# Mutating a nanobody against a bacterial DUF3224 protein

The target was a bacterial DUF3224 domain-containing protein: MEVRGEFEISMKPAEPGDETFGDLILDKKYHGALTAVSRGRMLAFRTETEGSAGYTAMEQVSGTLDGRKGSFVLLHHGLMKAGTPVEWGVTVVPDSGTEELAGLSGEMQIFPVDGRHEYVLRYTIEP

The starting nanobody, numbered sequentially along its chain, was: QVQLVESGGGLVQPGGSLRLSCAASRSLLEFLRVGWYRQAPGKERESVASHYFWGKPDYADSVKGRFTISRDNAKNTVYLQMNSLKPEDTAVYYCTTRDTESLERSWGQGTQVTVSS

In silico complex, binder last:
Amino acid sequence: MEVRGEFEISMKPAEPGDETFGDLILDKKYHGALTAVSRGRMLAFRTETEGSAGYTAMEQVSGTLDGRKGSFVLLHHGLMKAGTPVEWGVTVVPDSGTEELAGLSGEMQIFPVDGRHEYVLRYTIEP
Amino acid sequence: QVQLVESGGGLVQPGGSLRLSCAASRSLLEFLRVGWYRQAPGKERESVASHYFWGKPDYADSVKGRFTISRDNAKNTVYLQMNSLKPEDTAVYYCTTRDTESLERSWGQGTQVTVSS
């Protein structure tokens, strides 16, 4: 299955005090085939080389996917080298699906569209 | 794309000051990093200043102590305060952002800064 939609995101520091790592709270509202809200936490690190950084995040999503109600967790990661992304991905954490989303697996791609975030979710649900 | 609109460039004498502004069409809270690059005629574009969502700003060695990047999240605006300007600072200055989720980089159209003796 492949579905599309958009989401809105806001980001804020969890609490200041450690400048070594970014510790950020993420909130999203998904629209489209995935109609849901989410909260996540990102841990990030930048190096002394400008534009080189890494991050990981966990994001719990709750709502409906193609009419199926439930929740699941997305794992995010990304690496940048001197301003260029070199690795990144968004994956459903195995066995994180609940209710009608039990057995969900998949991957998400995110692109900008006219200053908004579009997603494409490719997923399967095992019986 | 995010629209980024720079302003505040112009002609200034050596030793003078300018403040550049960059208005973003979206919340700055969506960006992992904001920054300023510049490009002089016949030269490659170079980073001047950048600021990740956390930590201290970074500066090119040639501008440390003279330039200051800052942001106003309520106005969705990034600033570059340029003091003690030198002829070597003459360039087109570009605002740039990096989206947190898509990792897309966006650029402004640029604003000309000319430091003439």
């Amino acid at each position: 299955m492949e579905v599309r939609g958009e989401f809105e995101i806001s980001m804020k520091p969890a609490e200041p005090g450690d400048e070594t790592f970014g510790d950020l709270i993420l909130d999203k509202k998904y629209h489209g085939a995935l109609t849901a809200v989410s909260r996540g936490r990102m841990l990030a690190f930048r190096t002394e080389t400008e534009g080189s950084a890494g991050y990981t995040a966990m994001e719990q999503v709750s709502g409906t996917l193609d009419g199926r109600k439930g929740s699941f967790v997305l794992l995010h990661h990304g690496l940048m080298k001197a301003g260029t992304p070199v690795e990144w991905g968004v994956t459903v954490v195995p066995d994180s699906g609940t209710e009608e989303l039990a057995g969900l697996s998949g991957e998400m791609q995110i692109f900008p569209v006219d200053g908004r975030h579009e997603y494409v979710l490719r997923y399967t649900i095992e019986p | 794309q995010v629209q980024l609109v720079e302003s505040g460039g112009g002609l200034v004498q050596p030793g003078g000051s300018l403040r550049l502004s960059c208005a973003a069409s979206r919340s700055l809270l969506e960006f992992l990093r904001v920054g300023w690059y510049r490009q002089a005629p016949g030269k490659e574009r170079e980073s001047v200043a950048s600021h990740y969502f956390w930590g201290k700003p970074d500066y090119a060695d040639s501008v440390k102590g003279r330039f200051t990047i800052s942001r106003d999240n309520a106005k969705n605006t990034v600033y570059l305060q340029m003091n003690s300007l030198k002829p070597e600072d003459t360039a087109v200055y570009y605002c740039t952002t990096r989206d947190t989720e898509s990792l897309e980089r966006s650029w402004g159209q640029g604003t000309q800064v000319t430091v003439s003796s």

Every structure and outcome described here came from a computational prediction, not from an experiment.

## Step 1: R26H/S50T

For the R26H/S50T variant, predicted affinity fell relative to the starting design, which remained the running best. R26 in CDR1 had rested against target G115, while S50 in CDR2 had only grazed target E50. Histidine has less reach than arginine and threonine adds a branch, but the variant could not be placed reliably on the target, so neither explanation could be checked.

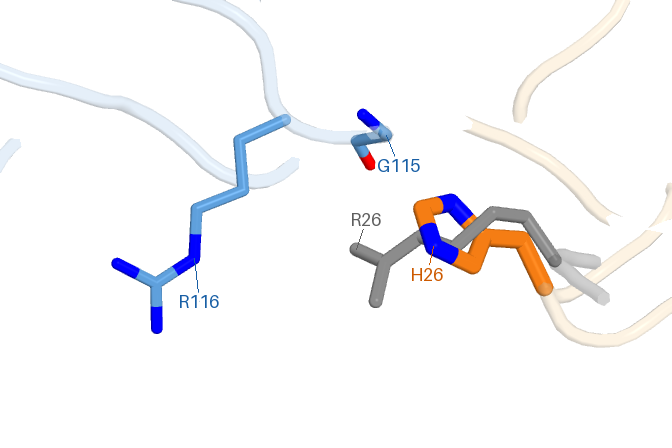
R26H beside target G115 and R116, with the old side chain in gray, the new one in orange and target residues in blue. Throughout, dashed lines are the polar contacts of just the one model drawn; the text counts only contacts that most of the models share.

## Step 2: Y52A/D99R

The Y52A/D99R variant was predicted to bind far more weakly than the running best and was discarded. Y52 in CDR2 had lain against target R46 and A53, and D99 in CDR3 had hydrogen-bonded to target H117. No dependable pose emerged. Removing the ring plausibly left a gap, and arginine brought bulk and a reversed charge, but their costs could not be separated.

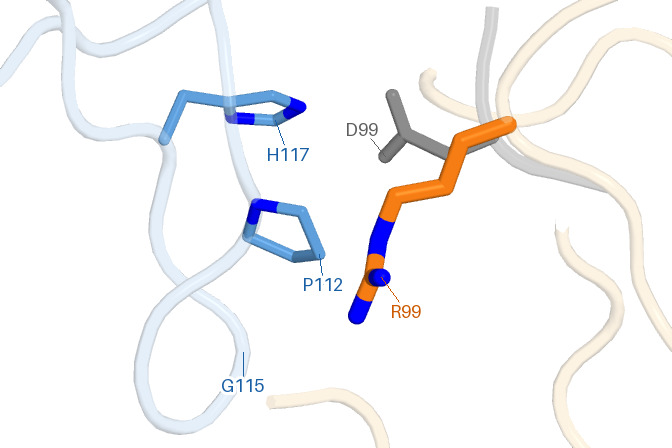
D99R, with the variant superimposed on the earlier pose, near target P112, G115 and H117.

## Step 3: Y52T/K56Y

With Y52T/K56Y in CDR2, the modelled complex was less stable, and the pair was dropped. Threonine was probably too short to cover target R46 and A53 as tyrosine had. Binder K56 had held target R46 through a backbone hydrogen bond, which a new side chain need not break, but the pose was too uncertain to tell whether it survived.

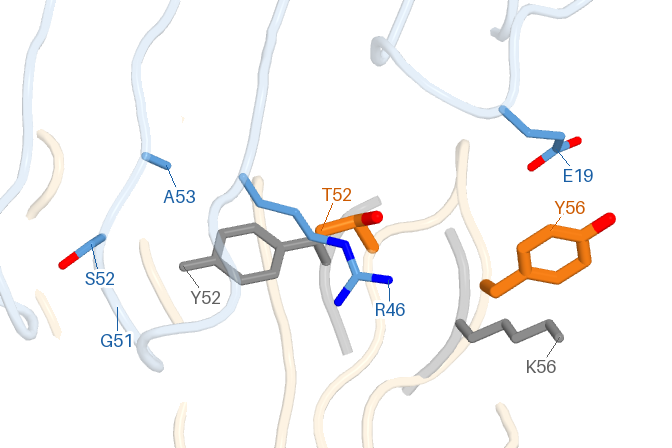
Y52T/K56Y with target E19, R46, G51, S52 and A53.

## Step 4: L32Q/R98K

For L32Q/R98K, computed affinity dropped, leaving the running best unchanged. L32 in CDR1 had brushed target M80, while R98 in CDR3 had packed against that methionine and hydrogen-bonded to the backbone of target G83. Glutamine may have been too polar for this patch, or lysine unable to reproduce the guanidinium geometry, though there was no trustworthy pose to confirm either.

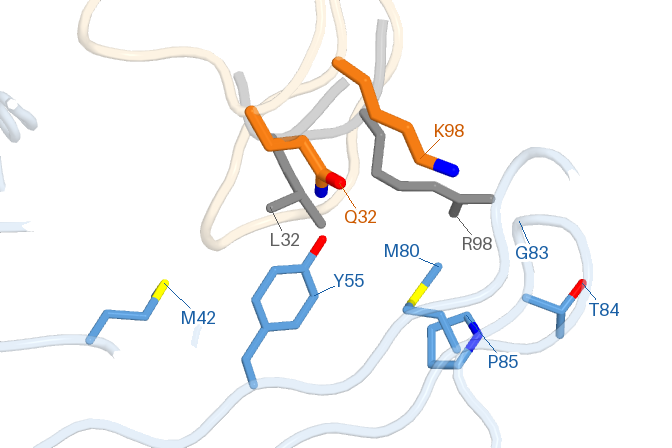
L32Q/R98K among target M42, Y55, M80, G83 and P85.

## Step 5: L29Y/F31V

The CDR1 variant L29Y/F31V was predicted to bind more weakly and was set aside. Both original side chains had made only glancing contact with target M11, and the variant found no well-defined position. Such marginal contacts did not explain the loss, although resizing these hydrophobic residues could have altered the loop's own shape.

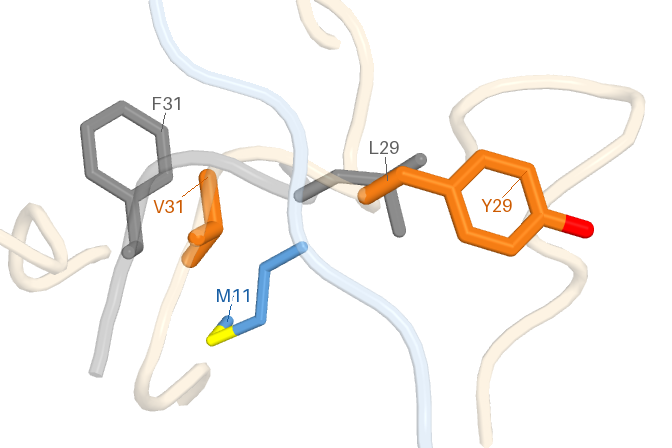
L29Y/F31V next to target M11.

## Step 6: L32M/Y52P

Once the binder acquired L32M/Y52P, the predicted complex was less stable, so neither mutation was kept. Methionine preserved the hydrophobic character of binder position 32, which had sat near target M80. Proline removed the ring that had covered target R46 and A53 and constrained the CDR2 backbone. That made it the likelier cause, but no reliable pose supported the inference.

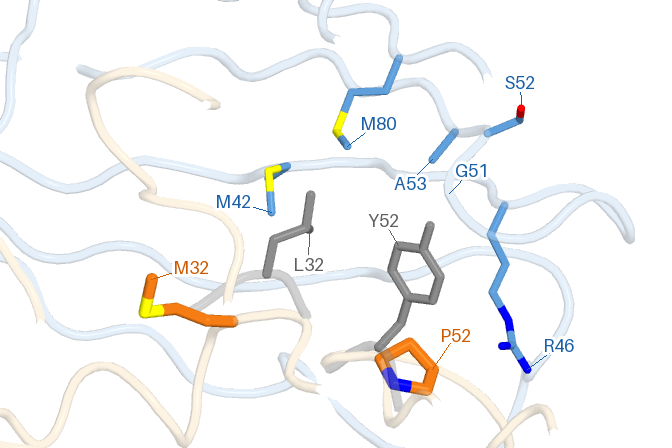
L32M/Y52P, overlaid on the earlier pose, with target M42, R46, G51, A53 and M80.

## Step 7: F31P/Y52M

For F31P/Y52M, predicted affinity declined, and the starting design stayed the running best. The binding geometry was again unresolved. Proline may have distorted CDR1, and flexible methionine offered no flat face to target R46. Every nonaromatic replacement of binder Y52 had now fared worse, suggesting a need for the ring, although each had come with another mutation.

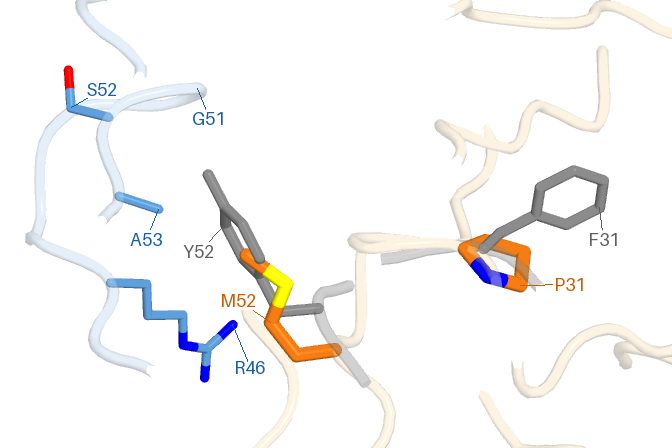
F31P/Y52M with target R46, G51, S52 and A53.

## Step 8: E101L/L103M

The CDR3 variant E101L/L103M was predicted to bind more tightly and became the running best. Binder E101 had formed a salt bridge with target K28. Leucine gave that up but settled among the hydrophobic side chains of target F7, I9, M11 and I110. Binder M103 retained the leucine's contacts with target P85 and W88 and exchanged target Y55 for M80.

Elsewhere, binder L29 and E30 closed onto target M11, while binder T100 left it and gained a backbone hydrogen bond to target Y55. Better nonpolar packing was a reasonable explanation, but neither mutation could claim it alone.

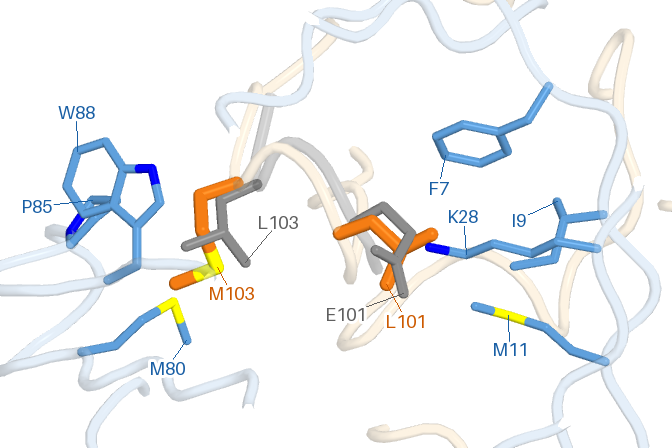
E101L/L103M among target F7, I9, M11, K28, M80, P85 and W88.

## Step 9: L29Y/Y52F/L101E

With L29Y/Y52F/L101E, the modelled complex was more stable, and all three mutations were carried forward. Binder Y29 lay on target M11 and P13, as leucine had. Binder F52 lost the tyrosine's hydrogen bond to the target G51 backbone but packed against target R46, G51 and A53, suggesting that the ring mattered more than the hydroxyl.

The restored binder E101 recovered its salt bridge to target K28 while still touching target F7, I9 and M11, and binder M103 picked up target Y55. Leucine at 101 was evidently dispensable, and L29Y, rejected alongside F31V, was acceptable in this company.

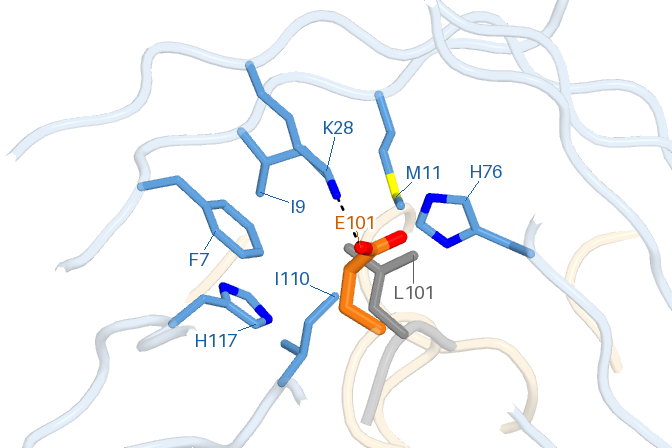
L101E with target F7, I9, M11, K28, H76, I110 and H117.

## Step 10: R26G/R98I

For R26G/R98I, computed affinity rose, giving a new running best. Binder R26 had by then been hydrogen-bonding to target H117, whereas glycine merely skimmed target G115. Binder I98 surrendered the arginine's hydrogen bond to the target G83 backbone but covered target M80 as well as P85, a nonpolar surface suited to isoleucine.

Framework Q1 of the binder also formed main-chain hydrogen bonds with target P112 and D114. The gain could have come from the hydrophobic fit, the newly engaged N-terminus, or both.

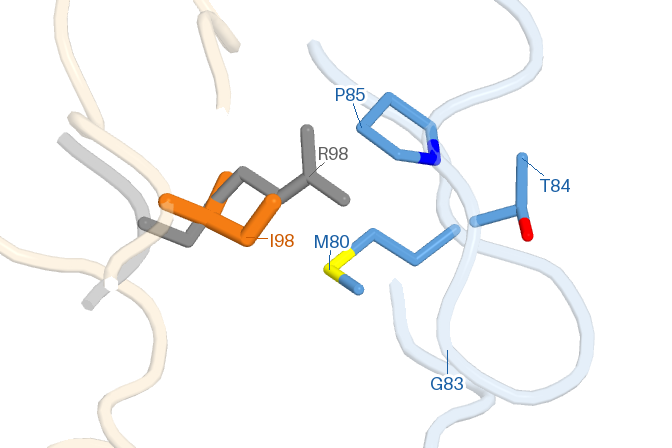
R98I beside target M80, G83, T84 and P85.

## Step 11: D58E/T100F

The D58E/T100F variant was predicted to bind about as tightly as the running best and was not adopted. In CDR2, E58 preserved the salt bridge to target R46 and added a hydrogen bond to the target G51 backbone. In CDR3, F100 kept the threonine's contacts with target M42 and Y55 and extended to target M11 and L24. However, binder F53 lost target M42 and binder E101 lost target I9, so the larger residues may simply have redistributed the packing.

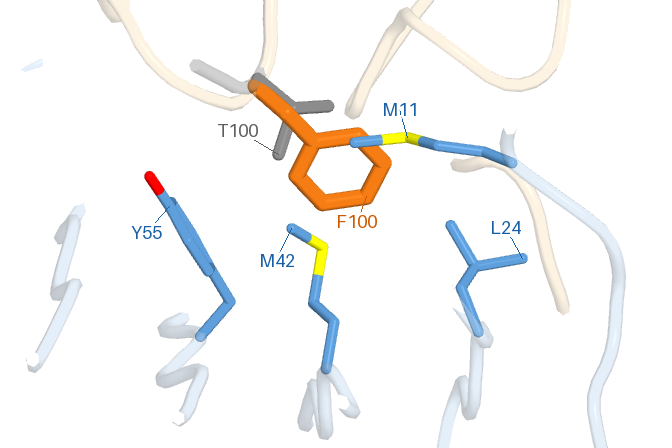
T100F with target M11, L24, M42 and Y55.

## Step 12: G55A/K56R/E104Q

With G55A/K56R/E104Q, the predicted complex was less stable, and the running best stood. In CDR2, A55 gained contact with target R46, but R56 hardly reached target E19 or R46, losing the lysine's packing on the former and backbone hydrogen bond to the latter. Q104 in CDR3 rested on target P112 just as glutamate had. A disturbed CDR2 turn seemed a plausible cause, though binder L32 and I98 also slipped off target M80 and P85, respectively.

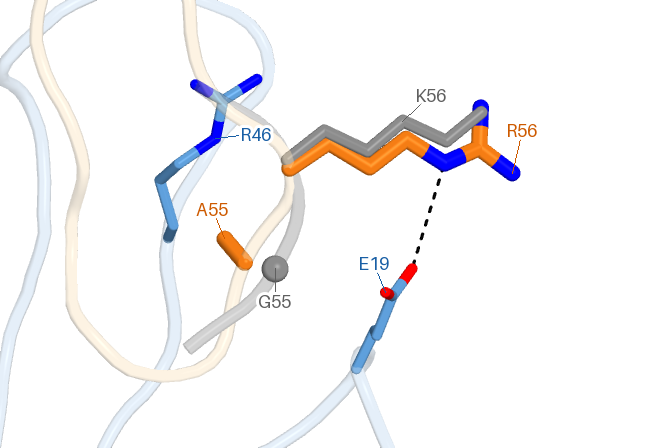
G55A/K56R near target E19 and R46.

## Step 13: D99P

For D99P alone, predicted affinity increased, and the proline was kept. The aspartate had touched target P112 and hydrogen-bonded to target H117, whereas proline made no persistent target contact. Binder E30 took over hydrogen bonding to target H117, and the backbone hydrogen bond to target Y55 passed from binder T100 to E101. The benefit was therefore probably indirect, with proline holding CDR3 in a shape that suited its neighbors.

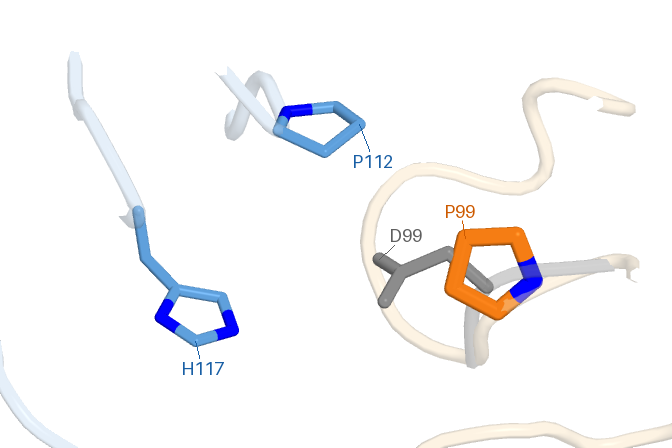
D99P beside target P112 and H117.

## Step 14: D58Y

The D58Y variant was predicted to bind far more weakly than the running best and was rejected. Binder D58 had formed a salt bridge with target R46 while lying close to the like charge of target E50. Tyrosine still touched target E50 and removed that repulsion, but it forfeited the bridge, and some CDR3 contacts shifted too. Since glutamate had kept the bridge in a variant that held level, the negative charge appeared to be what mattered here.

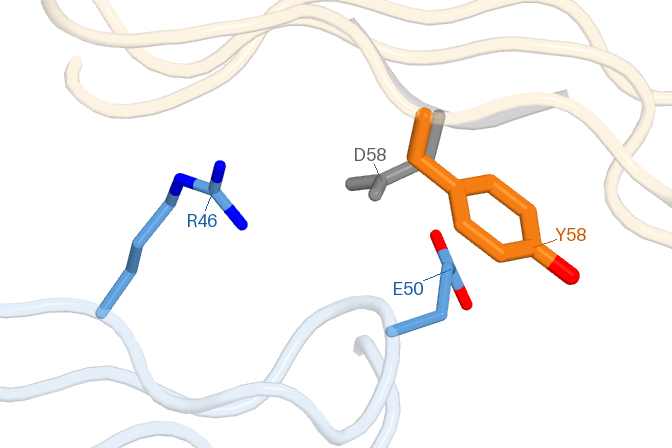
D58Y with target R46 and E50.

## Step 15: Y29D/G55E/E101K

With Y29D/G55E/E101K, the modelled complex was far less stable, and none of the mutations was retained. No credible pose was found, but each change had a possible cost. Binder D29 replaced a ring lying on target M11 and P13 with a charge, and binder E55 introduced an acid near target E19. Binder K101 put a positive charge where glutamate had paired with target K28.

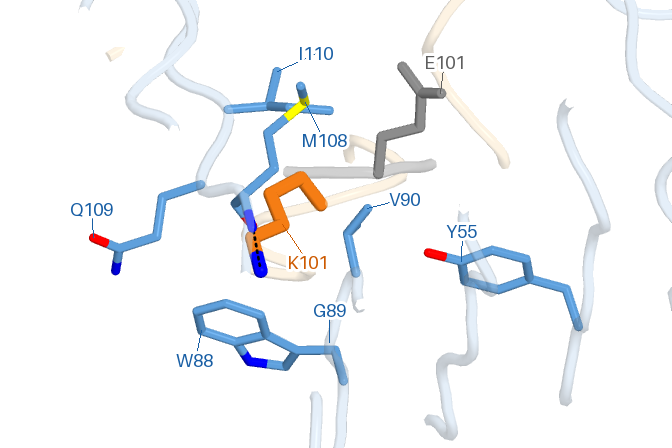
E101K with target Y55, W88, V90, M108 and I110.

## The resulting design

The best design overall came from step 13 and carried R26G/L29Y/Y52F/R98I/D99P/L103M. It was predicted to bind far better than the starting nanobody, through a confidently modelled interface.

Its sequence was: QVQLVESGGGLVQPGGSLRLSCAASGSLYEFLRVGWYRQAPGKERESVASHFFWGKPDYADSVKGRFTISRDNAKNTVYLQMNSLKPEDTAVYYCTTIPTESMERSWGQGTQVTVSS

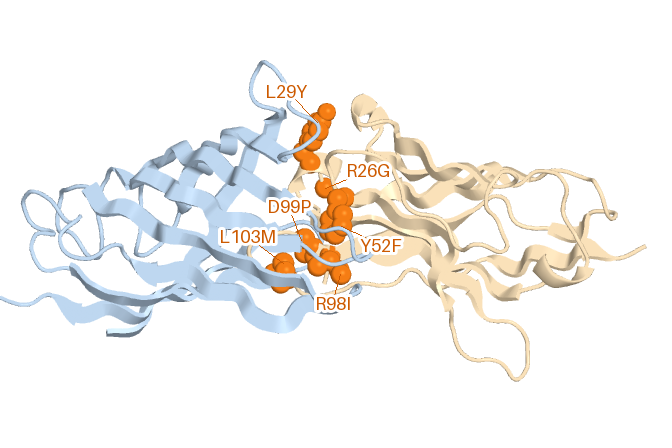
The whole final complex, with the target in pale blue, the binder in pale orange and side chains that differ from the start as orange spheres.

## What this target wanted from a binder

In CDR2, the predictions favored surrounding target R46 with an acid at binder position 58, an aromatic ring at 52 and the backbone hydrogen bond from an unchanged G55 and K56 turn. Binder F53 and W54 covered the surface around target G22 and A44, and R33 in CDR1 paired with target E50, though these three were never varied.

In CDR3, the favored designs placed hydrophobic side chains at 98 and 103 against the patch formed by target M80, P85 and W88, with proline at 99 apparently shaping the loop. Binder position 101 accepted either glutamate, which reached target K28, or leucine, which used the nonpolar surface nearby. In CDR1, leucine or tyrosine at 29 covered target M11 and P13, and position 26 needed no side chain.

The clearest thing to avoid was losing the acid at binder position 58. On evidence from combined mutations only, the predictions also disfavored nonaromatic residues at 52, replacement of F31, changes to the 55–56 turn, an acid at 29 and a positive charge at 101.